The target was a DUF4936 domain-containing protein from Pandoraea, or possibly a single domain of it. Its site comprised one face of a helix, the following loop and the start of a strand.

Target sequence: MDCYVYYRVSGAHADAARLAVTQLFALTATRFGVVGRLQRRADASSNDIANDSATWMERYDDVGPAFVPALAQMATECGVAALADGGRHVECFVDIPSSPHPCA

Starting minibinder, 90 residues: NFSASENREIDRRAKVMFKLLAQMKEQGLLQLEDPEWLENNLMFFFDNLTGLTKEQKIAVFERAAKYFQEVGDTVLAEGLLKVAEKAKAQ

The binder's first helix lay against the target's Phe25, Ala29 and Val35 and reached the strand at Arg37 and Leu38. Its second helix covered the target's Ala26, Leu27 and Thr30. All structures and binding outcomes described here were computed, and none was measured.

Trial 1 made the substitution Gln27→Glu at the end of the binder's first helix, and binding was predicted to be poorer. The glutamine had rested against the target's Arg37 and hydrogen-bonded to the backbone of Leu38. An acid might seem suited to a neighbouring arginine, but the variant could not be placed reliably. The starting design remained the template, the best design so far and the basis for the next trial.

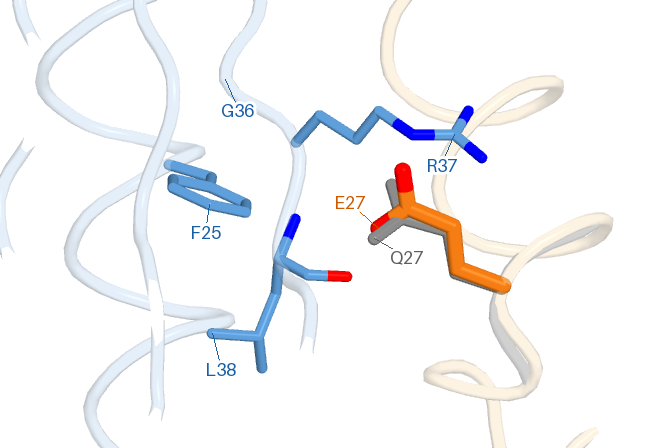
Gln27→Glu overlaid on the template's pose, with the old side chain gray, the new one orange, and target residues including Arg37 and Leu38 blue. Only one of the repeated predictions is pictured each time, with dashes for its possible hydrogen bonds; the text goes by what most predictions agree on, which may be fewer bonds.

In trial 2, the binder with Leu20→Arg fell far below the template in predicted binding. This first-helix leucine had touched the target's Phe25, Ala29 and Val35. No dependable pose emerged with arginine, whose long, charged side chain probably fitted this nonpolar patch badly.

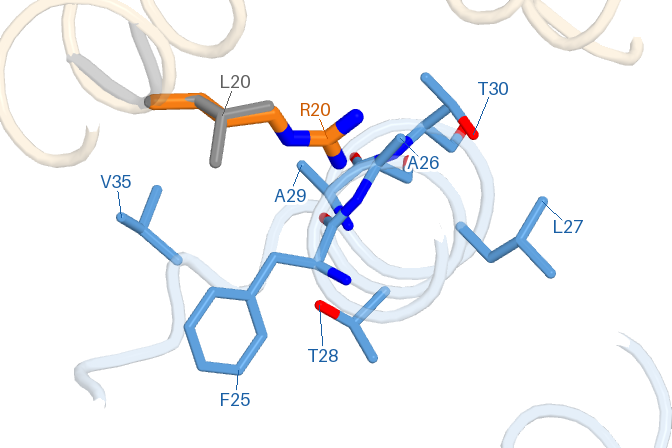
Leu20→Arg overlaid on the template's pose, near the target's Phe25, Ala29 and Val35.

The verdict on trial 3, Gln27→Asp, was better predicted binding. Aspartate kept the hydrogen bond to the target's Leu38 backbone and packed against Leu38 instead of Arg37. The binder's Gln23 now met Arg37 but lost its bond to the Gly36 backbone, among other adjustments. Since glutamate carried the same charge and had fared worse, the shorter reach of aspartate probably mattered. Asp27 entered the template.

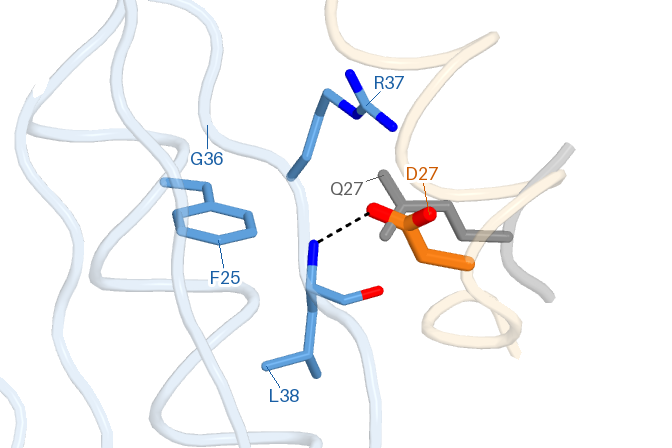
Gln27→Asp beside the target's Arg37 and Leu38.

When trial 4 introduced Asp27→Phe, binding was expected to be far poorer. The small side chain that had bonded to the target's Leu38 backbone gave way to a bulky ring unable to do so, and no reliable pose was found. Both size and lost polarity may have contributed.

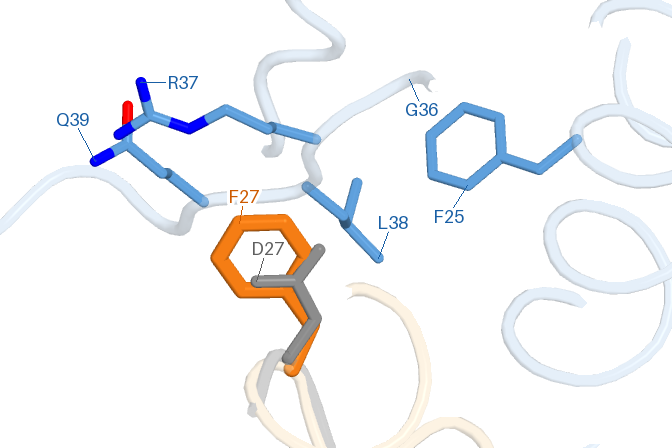
Asp27→Phe overlaid on the template's pose, near the target's Arg37, Leu38 and Gln39.

The binder with Met24→Glu, in trial 5, was predicted to underperform the template by a wide margin. Methionine had extended from the first helix to the target's Thr22 and Phe25. The variant's placement was uncertain, but holding a carboxylate against an aromatic ring would plausibly cost hydration and return little.

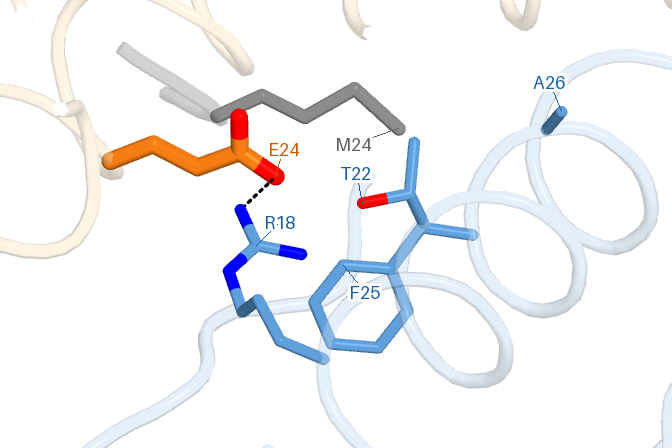
Met24→Glu near the target's Thr22 and Phe25.

For trial 6, Gln23→His in the first helix, the prediction was worse binding. Histidine touched the target's Val35 and Arg37 just as glutamine had, and the binder's Glu26 and Asp27 even gained salt bridges to Arg37. The contacts did not explain the decline, and Gln23 stayed.

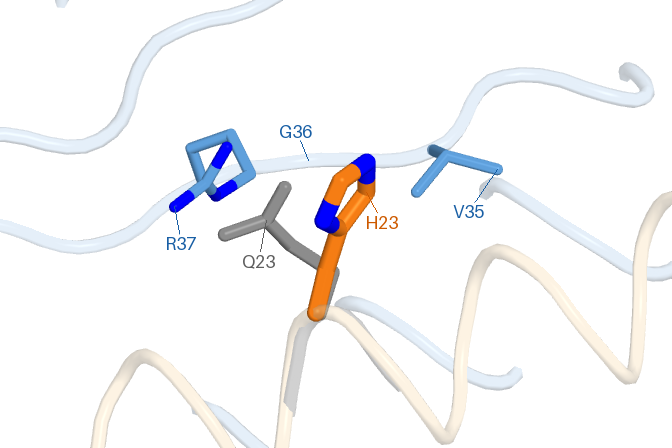
Gln23→His beside the target's Val35, Gly36 and Arg37.

With Lys19→Trp made in the same helix in trial 7, modelled binding was far poorer. Lysine had only grazed the target's Val35, and tryptophan found no lasting partner. The binder shifted, so that its Arg12 bonded to the backbone of the target's Phe32 and Gly33, while its Leu20 left Phe25 and its Gln23 left Val35 and Arg37. The large ring apparently disturbed the seating of the helix.

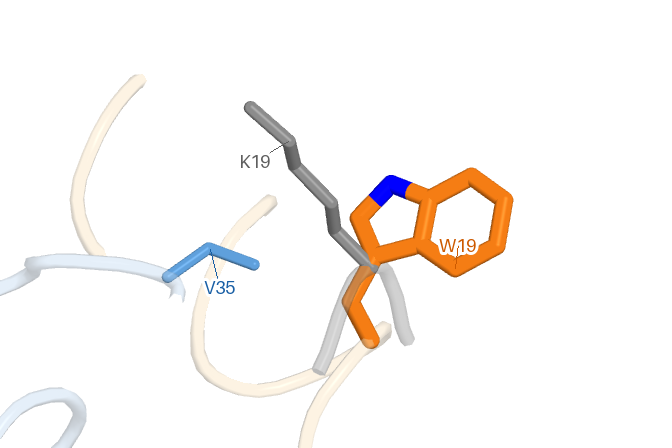
Lys19→Trp near the target's Val35.

In trial 8, the binder with Leu29→Glu trailed far behind the template in computed binding. From the loop after the first helix, leucine had nestled against the target's Arg18, Phe25 and Leu38. Glutamate yielded no trustworthy pose, suggesting that nearby Arg18 could not compensate for lost hydrophobic packing.

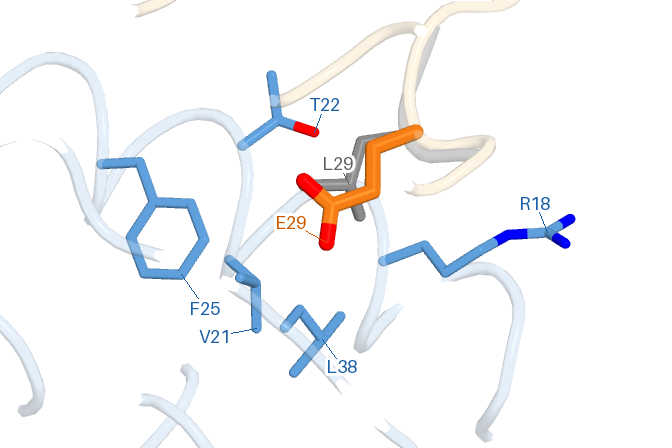
Leu29→Glu overlaid on the template's pose, among the target's Arg18, Phe25 and Leu38.

The result of trial 9, Lys19→Arg, was better predicted binding. Arginine lay against the target's Val35, which lysine had scarcely reached, although the binder's Asn48 lost its packing against Thr30. The fuller contact may have helped, but it was thin evidence for a cause. Arg19 was carried forward.

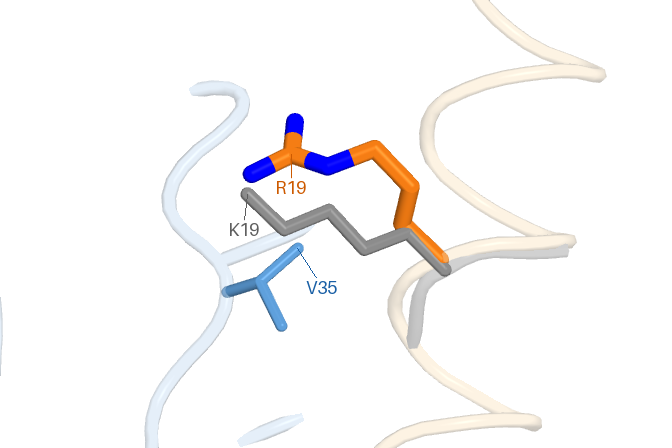
Lys19→Arg near the target's Val35.

When Leu20→Ser was made in trial 10, binding was predicted to be far better. Leucine had pressed on the target's Phe25 and Ala29, whereas serine merely brushed these and Val35. The binder's Phe45 gained contact with Ala29, and its Met24 lost contact with Thr22. Taken with the arginine result, this suggested a tight space where a small residue let the surfaces settle together. Ser20 joined the template.

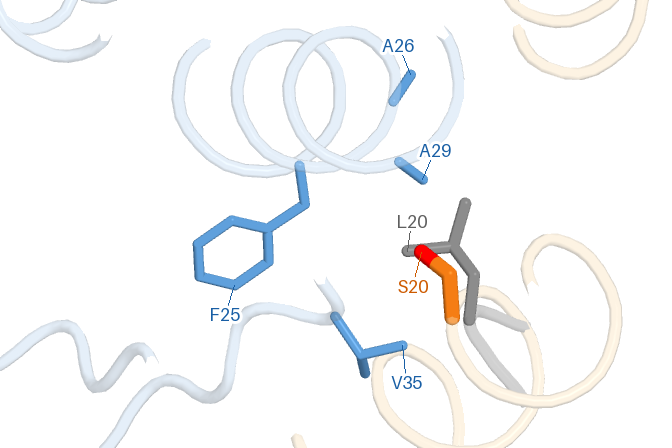
Leu20→Ser facing the target's Phe25, Ala29 and Val35.

The binder with Val16→Thr, in trial 11, matched the template in predicted binding. Both side chains reached from the first helix to the target's Ala29 and Gly33, although the binder's Phe45 lost Ala29 in the variant. Their similar branched shapes probably mattered more than the added hydroxyl. Val16 was retained.

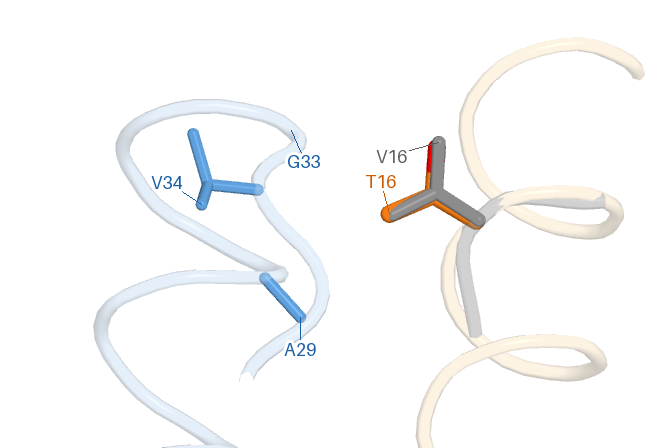
Val16→Thr beside the target's Ala29 and Gly33.

For trial 12, Leu29→Lys, the prediction was far worse binding. Lysine kept leucine's contact with the target's Leu38, but no longer packed against Phe25 or Arg18, and it brought a positive charge close to that arginine. With both charges having fared badly, this position appeared to need a hydrophobic side chain.

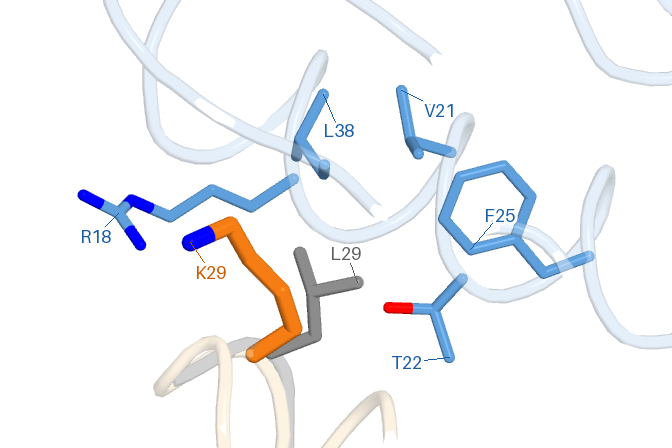
Leu29→Lys among the target's Arg18, Phe25 and Leu38.

With Arg19→Asn made in trial 13, binding was expected to be comparable. In the current template arginine only skimmed the target's Val35, and asparagine did likewise. Neither length nor positive charge therefore seemed essential here, and Arg19 stayed.

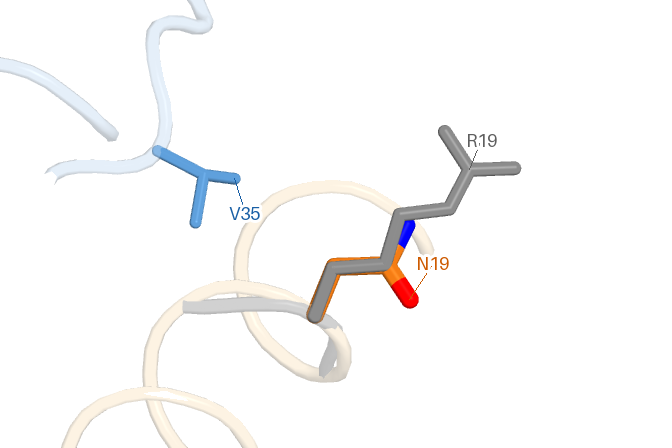
Arg19→Asn near the target's Val35.

In trial 14, the binder with Asn48→Thr in its second helix was predicted to bind about as well as the template. Threonine preserved the packing against the target's Leu27 and the backbone hydrogen bond to Thr30. It added a further bond to Thr30, perhaps offset by the binder's Phe45 parting from Ala29. The substitution was not kept.

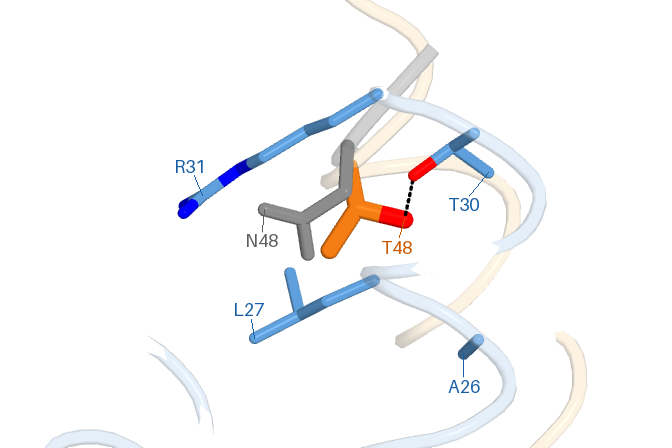
Asn48→Thr beside the target's Leu27 and Thr30.

The verdict on trial 15, Asn7→Glu, was essentially no change in modelled binding. Neither residue, early in the first helix, made lasting contact with the target. The binder's Phe45 again lost the target's Ala29, with no evident cost, and the template stood.

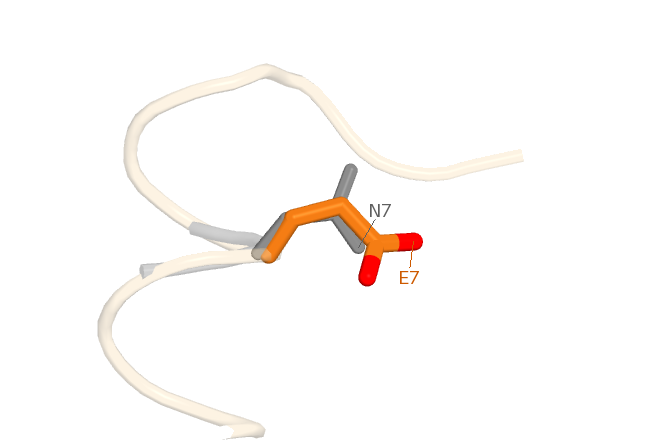
Asn7→Glu, with no target residue close enough to be drawn.

When trial 16 introduced Val75→Ile in the fourth helix, predicted binding was comparable. Both side chains lay away from the target, so the extra carbon presumably had no bearing on the interface. Val75 remained.

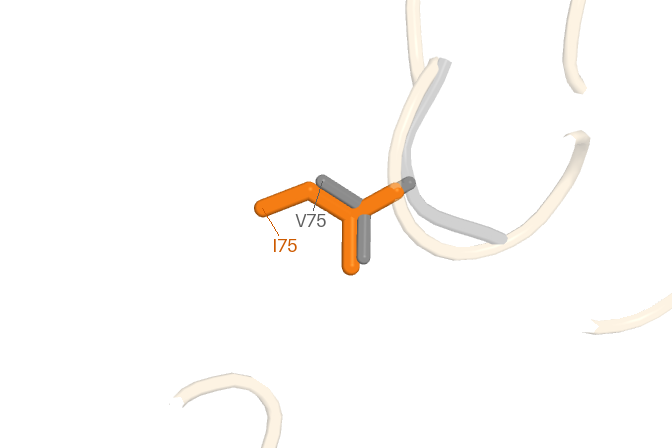
Val75→Ile, with no target residue near enough to appear.

The binder with Met24→Tyr, in trial 17, was predicted to underperform the template. Tyrosine kept methionine's contact with the target's Phe25, bonded to its backbone and reached Gly36. However, the binder's Asp27 and Leu29 both lost their packing against Leu38, and Leu29 also left Arg18. The rigid ring seemed to gain its contacts at its neighbours' expense, and Met24 was retained.

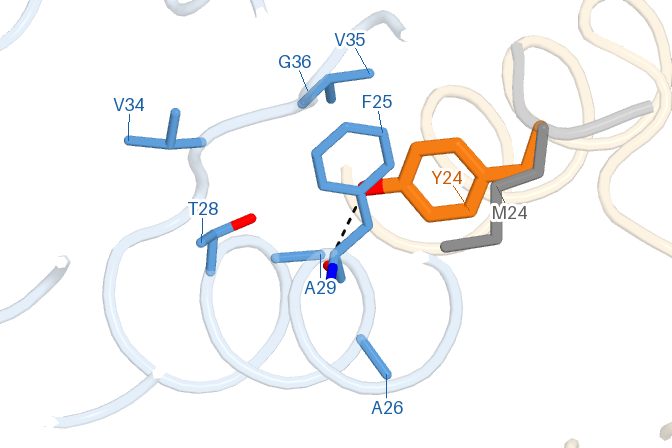
Met24→Tyr near the target's Phe25, Val35 and Gly36.

The best design was therefore that of trial 10, combining Gln27→Asp, Lys19→Arg and Leu20→Ser. It was predicted to bind far better than the start, and its interface was modelled with confidence.

Final sequence: NFSASENREIDRRAKVMFRSLAQMKEDGLLQLEDPEWLENNLMFFFDNLTGLTKEQKIAVFERAAKYFQEVGDTVLAEGLLKVAEKAKAQ

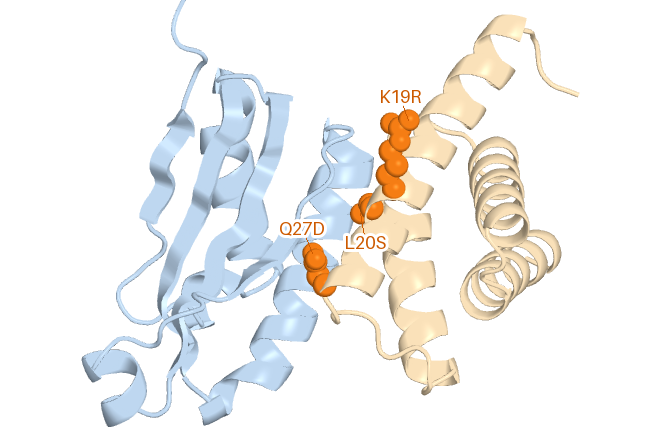
The whole final complex, with the target pale blue, the binder pale orange and the side chains that differ from the start as orange spheres.

Overall, the predictions favored hydrophobic Met24 and Leu29 against the target's Phe25, a short Asp27 at the Leu38 backbone, and Gln23 across Val35 and Arg37. They preferred a small residue at binder position 20, accepted valine or threonine at 16, and accepted arginine or asparagine at 19. Along the target's helix, the binder's Trp37, Phe44, Phe45 and Leu49 supplied packing and Arg13 bonded to the Thr30 backbone, although none of these was varied. Asparagine or threonine served at binder position 48.

The changes to avoid, by the same predictions, were either charge at binder position 29, glutamate or tyrosine at 24, histidine at 23, and larger side chains such as tryptophan at 19, arginine at 20, and glutamate or phenylalanine at 27. Side chains that fitted the available space appeared to count for more than added hydrogen bonds or salt bridges.